# An antibody Fv against a Flavobacteriales endonuclease

The starting design was an antibody Fv whose heavy chain (HC) and light chain (LC) lay across a largely helical, basic surface of a Flavobacteriales endonuclease. All structures and outcomes described here were computed, and none was measured.

Target: MATVYIIYSDSIDTFYIGSCISFEARIMEHNLCKYPHAFTRRAKDWKPFLKIDNLDLCLARKIERHLKNMKSRKYLQNLKKYPEISQRLIARYQAEVFR

Starting design: VH: EVQLVQSGAEVKKPGSSVKVSCKASGGTFRDYLISWVRQAPGQGLEWMGVIDPYDGMANYAQKFQGRVTITADESTSTAYMELSSLRSEDTAVYYCARESPETPPFDYWGQGTLVTVSS VL: NFMLTQPHSVSESPGKTVTISCTRSSGSIGDNDVQWYQQRPGSAPTTVIYEYSNRPSGVPDRFSGSIDSSSNSASLTISGLKTEDEADYYCQSGDDIDSDNVFGGGTKLTVL

Co-folded model of the target and the binder:
Amino acid sequence: MATVYIIYSDSIDTFYIGSCISFEARIMEHNLCKYPHAFTRRAKDWKPFLKIDNLDLCLARKIERHLKNMKSRKYLQNLKKYPEISQRLIARYQAEVFR
Amino acid sequence: EVQLVQSGAEVKKPGSSVKVSCKASGGTFRDYLISWVRQAPGQGLEWMGVIDPYDGMANYAQKFQGRVTITADESTSTAYMELSSLRSEDTAVYYCARESPETPPFDYWGQGTLVTVSS
Amino acid sequence: NFMLTQPHSVSESPGKTVTISCTRSSGSIGDNDVQWYQQRPGSAPTTVIYEYSNRPSGVPDRFSGSIDSSSNSASLTISGLKTEDEADYYCQSGDDIDSDNVFGGGTKLTVL
Repeated sequence: MATVYIIYSDSIDTFYIGSCISFEARIMEHNLCKYPHAFTRRAKDWKPFLKIDNLDLCLARKIERHLKNMKSRKYLQNLKKYPEISQRLIARYQAEVFR
Repeated sequence: EVQLVQSGAEVKKPGSSVKVSCKASGGTFRDYLISWVRQAPGQGLEWMGVIDPYDGMANYAQKFQGRVTITADESTSTAYMELSSLRSEDTAVYYCARESPETPPFDYWGQGTLVTVSS
Repeated sequence: NFMLTQPHSVSESPGKTVTISCTRSSGSIGDNDVQWYQQRPGSAPTTVIYEYSNRPSGVPDRFSGSIDSSSNSASLTISGLKTEDEADYYCQSGDDIDSDNVFGGGTKLTVL
């Protein structure tokens, strides 16, 4: 089981998109700078913005890539505002996994 | 079998608009993001923006924000790029390219459309 | 917000090996996937490397990609050079949010 997560930093006004097995551990590691070469090392105030839980690992990676390819703050804000968007993403890429 | 076929070359006057089409075949159109990339004569590649035909959401490169509109028509499997307020420096070959989470980025490109902006 | 810098040109003899560099000006090279495209004159680009080091189907294994965090760069390496490898090569990467996909300035490879 995997999670696609979006985290946000007020100090640098930036979003980050990732996937993981344990979200609580992962966000703590980002804020402790355990990944010194990662993009997230730019801040220590990362907080949850949105997560999509209980995904197959393959599905989580597809959704993560889709969000990164759209490169749109507005899209991420809509994703949080309209839960049906994430459900459509799950259905869209879950069908491709089974093909 | 995947093909992206673009509309033909255009000659435009400064201040006008151009709309280039990109018809996809050999796949399910709504499964792929479509990006637009241009190349001025003798220059490198410049990304303009992307659309997801599945829901019509688009995002544009900062340089083109406000002048470019990218749309998709699922019924004809065609994406469009419209660039307004044309200038001579907009003379370029305009390419469409596709991608999805399951394929290499920009795994297929259209043949390119030359847009010439001159008076 | 960032640039990808490539050498303007490189040249090497058939059968030899060439490496084309792609240096990222800000942010980490390892944070966003790097692609490499080949463009022959009069043609659209084609992908030769994606996600740092993967080859699409049909691309020969003499094409390889790598990154180096210390120099903040990616590299395309072509071994066993052939005359058909003569082309322009572009790297491409991006940031996660509110940024463009960025192409390098391109490198003209000459095989002599």

Numbering is sequential along each chain. Binder residues carry the prefix HC or LC, and unprefixed residues belong to the target.

HC loops gathered around Met70 and Arg92, while LC Ile97 rested against Phe15, Ile17 and Leu76. Each variant was compared with its parent, the best design up to that point.

## The Glu96 edge

HC D31I + HC E102D changed two acids near Glu96 that formed salt bridges with Arg99 and Lys62, respectively. The variant was predicted to bind better and became the parent. HC Ile31 packed against Tyr93 and Glu96, while HC Asp102 kept the Lys62 bridge. Replacing one repulsion with packing may have helped, though neither change was tested alone.

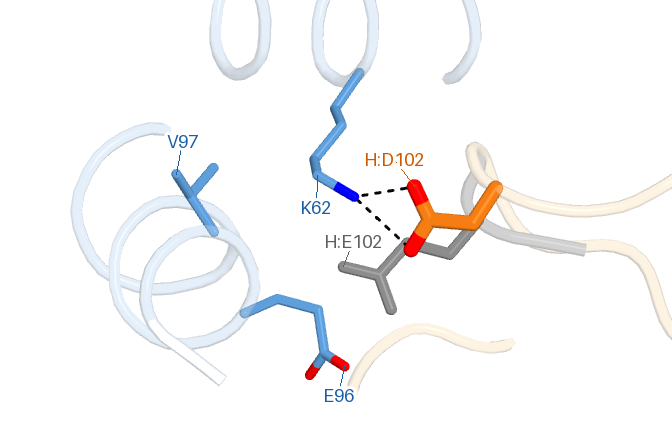
HC E102D is shown near Lys62, Glu96 and Val97, with the old side chain gray, the new one orange and target residues blue. Only one of the repeated predictions is pictured each time, with dashes for its possible hydrogen bonds; the text follows the consensus of the predictions, so the two can differ.

HC I31D + HC Y32F replaced that isoleucine and a tyrosine that grazed Arg92. The result was a predicted loss. HC Asp31 regained Arg99 but again faced Glu96, and HC Phe32 made no lasting contact. The missing Tyr93 packing plausibly contributed.

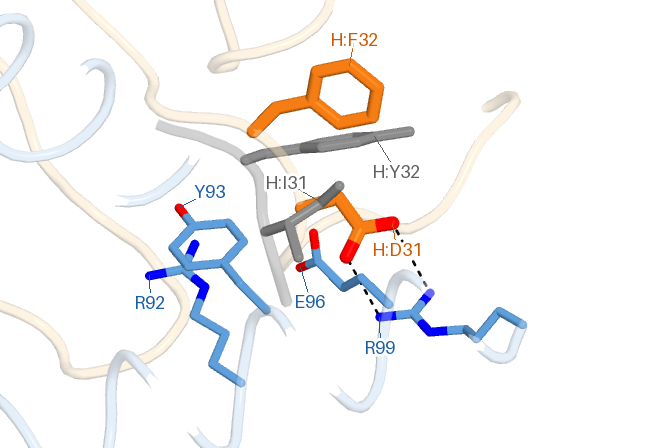
HC I31D + HC Y32F appear beside Arg92, Tyr93, Glu96 and Arg99.

## Around Met70 and Lys71

In HC D52G + LC G27S, the aspartate had touched Met70 and paired with Arg92, while the glycine scarcely reached Arg42. Predicted affinity was far lower. No reliable pose emerged, so blaming the deleted carboxylate is an inference.

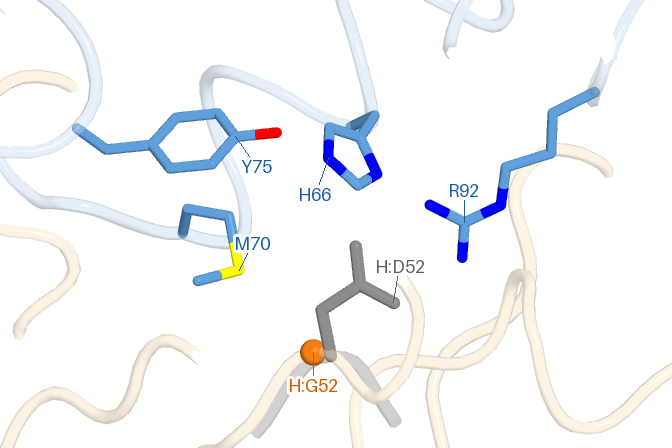
HC D52G is overlaid on the parent's pose near His66, Met70 and Arg92.

HC N59Y + LC S99D replaced an asparagine hydrogen-bonded to the backbone of Met70 and Lys71, and a serine that brushed Lys71. It was predicted to impair binding severely, and the Fv could not be placed with confidence. Tyrosine may have been too bulky for those close backbone bonds.

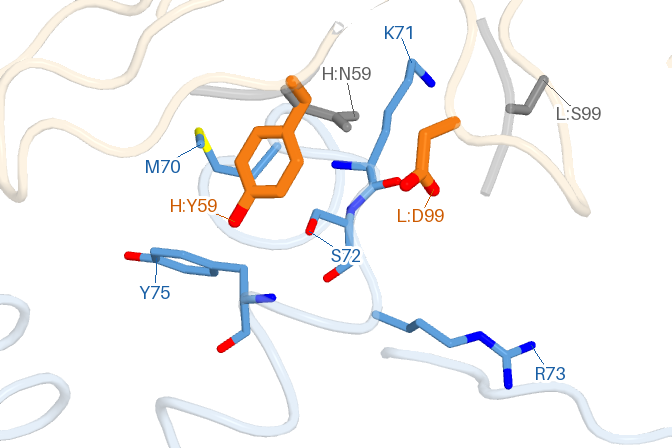
HC N59Y + LC S99D are overlaid on the parent's pose near Met70, Lys71 and Ser72.

## The Phe15 patch and the Tyr93 surface

HC I31D + LC I97N exchanged two isoleucines, one against Tyr93 and Glu96, the other against Phe15, Ile17, Arg73 and Leu76. The variant was predicted to bind worse. HC Asp31 returned to Glu96 and Arg99, while LC Asn97 touched Thr14 and bonded to the Phe15 backbone. An amide probably covered this hydrophobic patch poorly.

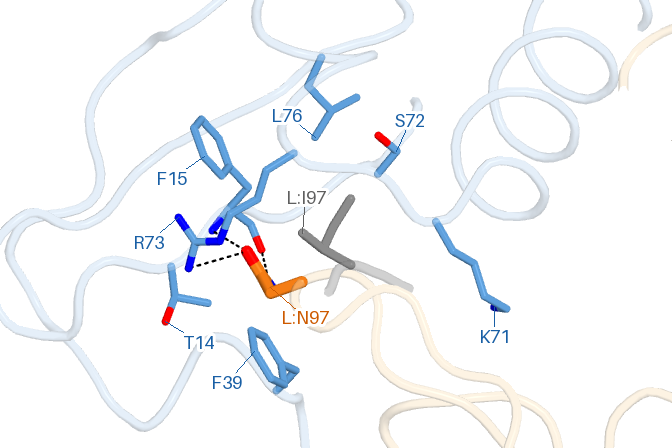
LC I97N is shown with Thr14, Phe15, Arg73 and Leu76.

LC D96N + LC I97V neutralized a salt-bridge partner of Lys68 and shortened the same LC isoleucine. A predicted loss followed. LC Asn96 turned to Tyr16 and the Phe15 backbone, and LC Val97 traded Phe15 for Ser72. The broken bridge may have mattered, but the effects were not separated.

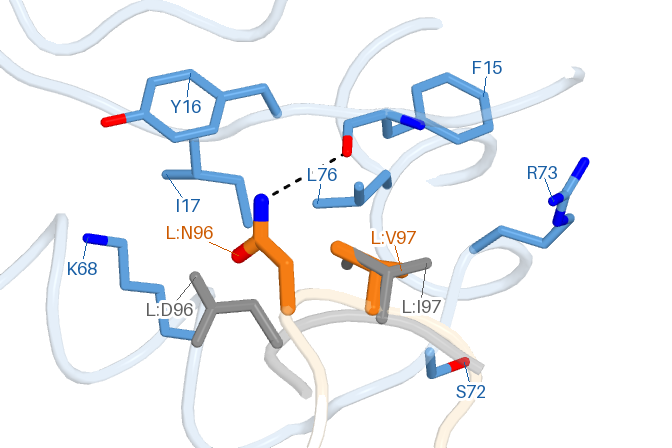
LC D96N + LC I97V appear among Phe15, Tyr16, Ile17 and Lys68.

HC D52Q + HC P101I altered the acid paired with Arg92 and a proline lying against Lys62, Arg65 and Tyr93. The predicted loss was large, leaving no trustworthy pose. Lost charge, lost loop rigidity or both could have been responsible.

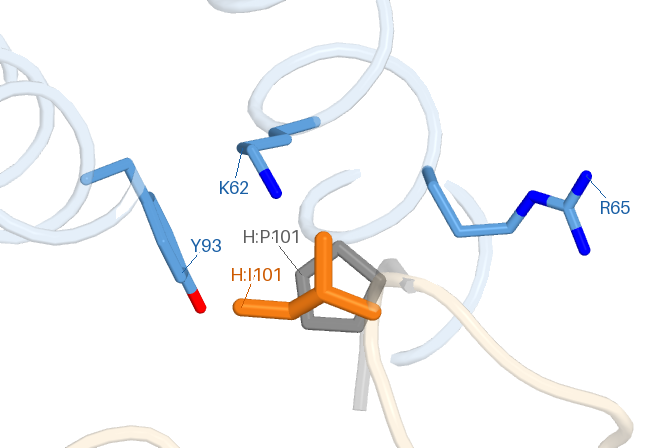
HC P101I is overlaid on the parent's pose beside Lys62, Arg65 and Tyr93.

HC T28K + LC I97L changed a threonine that skimmed Glu96 and the isoleucine on the Phe15 patch. Predicted affinity was lower. HC Lys28 paired with Glu96 but approached Arg99, LC Leu97 swapped Arg73 for Lys71, and LC Asp96 left Lys68 for Arg42. Repulsion and loop rearrangement perhaps outweighed the new bridges.

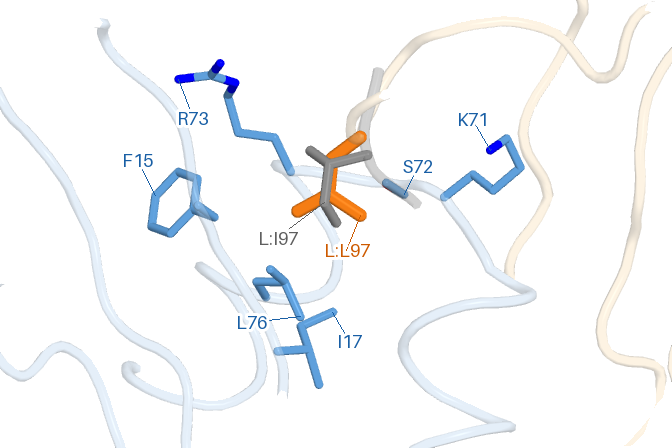
LC I97L is shown with Phe15, Ile17, Lys71 and Leu76.

## Either side of Tyr75 and Leu76

HC I31D + HC M57F replaced the isoleucine on Tyr93 and Glu96 and a methionine resting on Tyr75. The pair was predicted to improve binding and was carried forward. HC Phe57 contacted Met70, Ser72, Lys74 and Tyr75, while HC Asp31 again neighbored Glu96. Since HC I31D had twice accompanied losses, the ring's broader packing was the likelier cause.

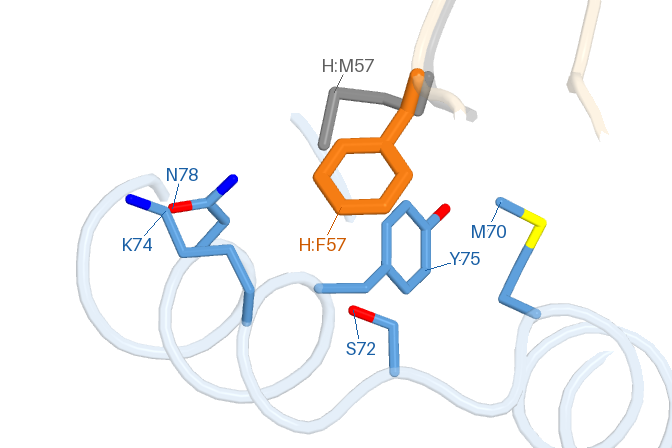
HC M57F appears among Met70, Ser72, Lys74 and Tyr75.

In HC S100L + LC I97V, the serine had only grazed Asn69, and the isoleucine had covered the Phe15 patch. A predicted gain made this the new parent. HC Leu100 still hardly reached Asn69, and LC Val97 kept the isoleucine's partners, so local contacts did not explain the result. Elsewhere, HC Asp31 gained a salt bridge and a backbone hydrogen bond to Arg92, which may have helped.

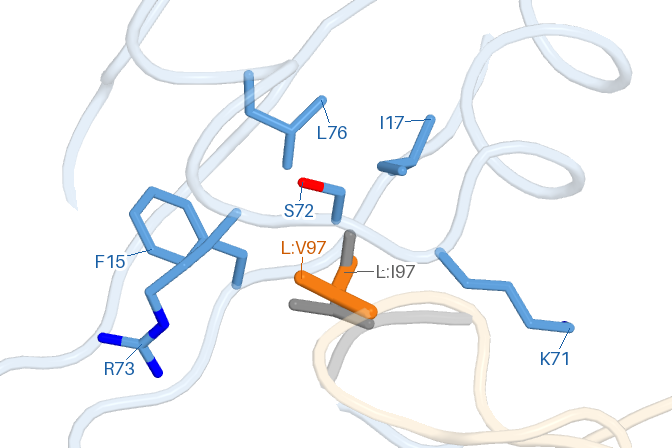
LC I97V is shown with Phe15, Ile17, Arg73 and Leu76.

HC F57Y + LC G27D added a hydroxyl to the ring on Tyr75 and replaced the glycine at the fringe of Arg42. It was predicted to bind worse. HC Tyr57 hydrogen-bonded to Ser72 and the Tyr75 backbone but lost Lys74, while LC Asp27 paired with Arg42. These bonds may not have repaid the cost of stripping water from polar groups.

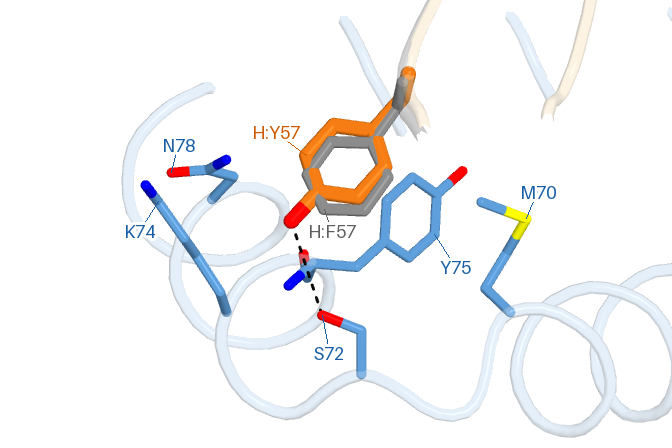
HC F57Y appears beside Met70, Ser72, Lys74 and Tyr75.

## From Asn69 to the Phe39 flank

HC E99T + LC D96A removed one acid lying against Asn69 and another paired with Lys68. Predicted affinity was essentially unchanged, and the parent was retained. HC Thr99 only brushed Asn69, and LC Ala96 met Phe39. New contacts, including a bridge from LC Asp95 to Arg42, possibly compensated.

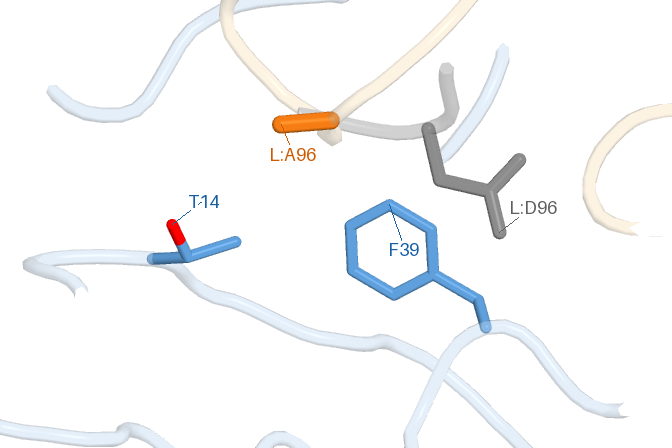
LC D96A is shown near Thr14 and Phe39, with the parent overlaid on the variant's pose.

HC D31K + HC L33I reversed a charge paired with Arg92 and reshaped a leucine touching Asn69 and Met70. The variant was predicted to bind far worse. HC Lys31 kept only the backbone bond to Arg92, and HC Ile33 shifted from Asn69 to His66. Losing both the bridge and the Asn69 packing was a plausible cause.

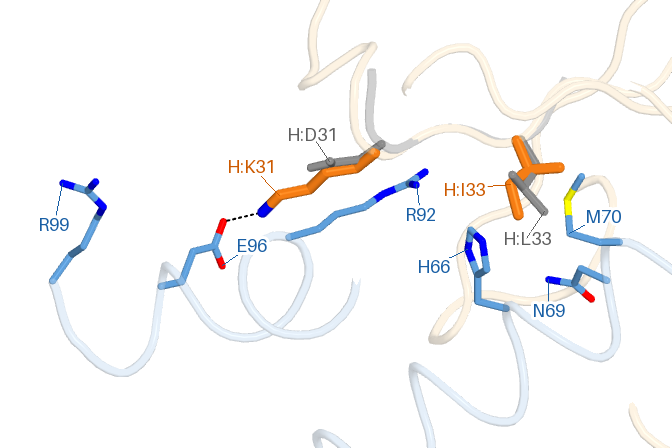
HC D31K + HC L33I appear with His66, Asn69, Met70 and Arg92.

HC D52R + LC D31P replaced two aspartates, the first bridging to Arg92 and the second to Arg41 and Arg42. A large predicted loss resulted, with no dependable pose. The arginines presumably lost their partners, and HC Arg52 could also have repelled Arg92.

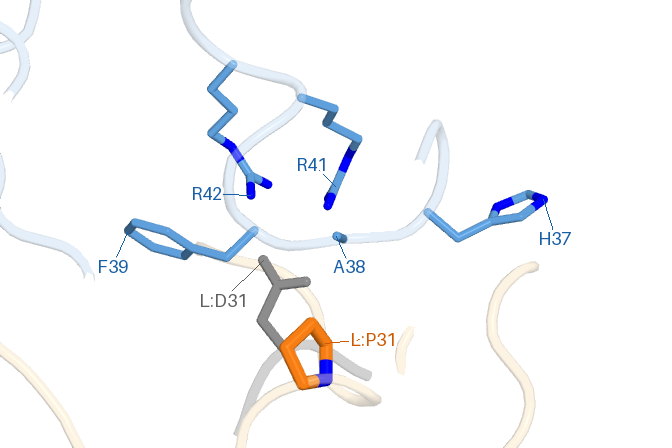
LC D31P is overlaid on the parent's pose near Phe39, Arg41 and Arg42.

## Along the Met70 to Tyr75 segment

HC L33F + HC N59D changed the leucine on Asn69 and Met70 and the asparagine holding the adjacent backbone. Predicted affinity fell sharply. The Fv adopted a different pose, with both new residues at His37 and HC Phe33 also against Ala38, Phe39 and Arg41. Extra bulk or the missing amide donor may have disfavored the original fit.

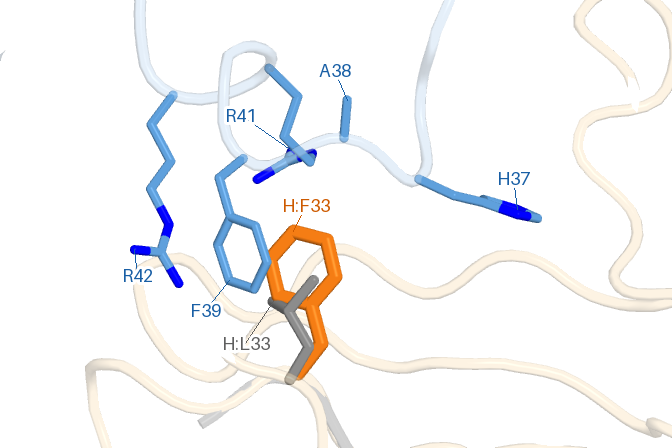
HC L33F is shown near His37, Ala38, Phe39 and Arg41, with the parent overlaid on the variant's pose.

HC F57M + LC S99W exchanged the ring spanning Met70 to Tyr75 and the serine just reaching Lys71. It was predicted to impair binding greatly. HC Met57 touched only Tyr75 and Asn78, while LC Trp99 spread over Phe15, Lys71 to Arg73, and Leu76. LC Asp96 lost Lys68 and LC Val97 lost Ile17, suggesting that crowding compounded the thinner HC packing.

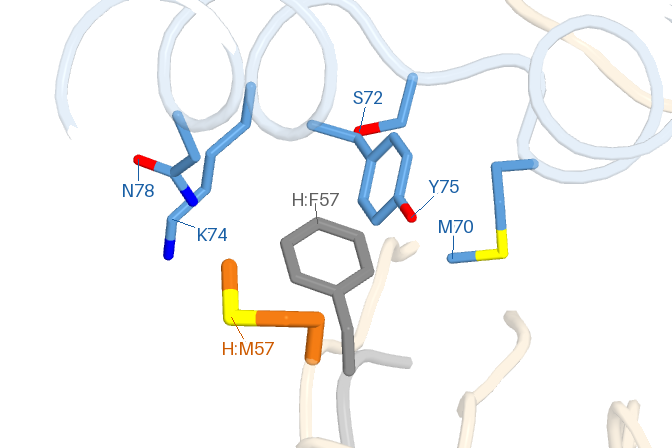
HC F57M appears among Met70, Lys74, Tyr75 and Asn78.

## The whole interface

The best design carried HC M57F + HC S100L + HC E102D + LC I97V and was predicted to bind far better than the start.

Final design: VH: EVQLVQSGAEVKKPGSSVKVSCKASGGTFRDYLISWVRQAPGQGLEWMGVIDPYDGFANYAQKFQGRVTITADESTSTAYMELSSLRSEDTAVYYCARELPDTPPFDYWGQGTLVTVSS VL: NFMLTQPHSVSESPGKTVTISCTRSSGSIGDNDVQWYQQRPGSAPTTVIYEYSNRPSGVPDRFSGSIDSSSNSASLTISGLKTEDEADYYCQSGDDVDSDNVFGGGTKLTVL

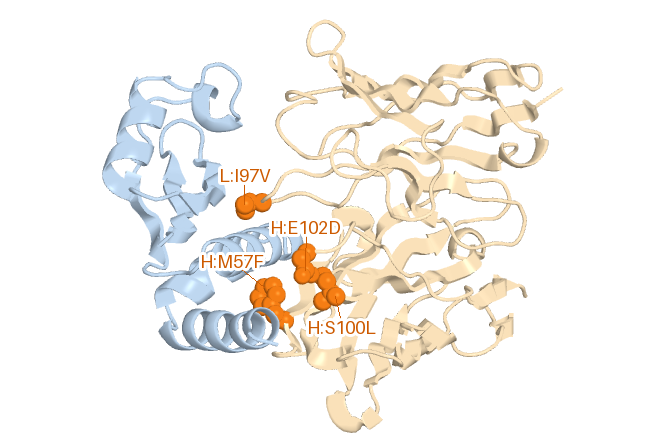
The final complex is shown with the target pale blue, the binder pale orange and side chains that differ from the start as orange spheres.

Because changes came in pairs, preferences at single positions remain inferences. Around Met70, the predictions favored leucine at HC 33, a hydrogen-bonding asparagine at HC 59 and phenylalanine at HC 57. On the Phe15 patch they favored valine or isoleucine at LC 97, with a small residue at LC 99.

Around this core they favored acids facing basic residues: HC Asp52 at Arg92, HC Asp102 at Lys62, and LC Asp31 at Arg41 and Arg42. HC 31 accommodated aspartate or isoleucine, and the acids at HC 99 and LC 96 could be given up together. The predictions argued against replacing HC Asp52, placing positive charge near Arg92, or introducing large rings at HC 33, HC 59 or LC 99.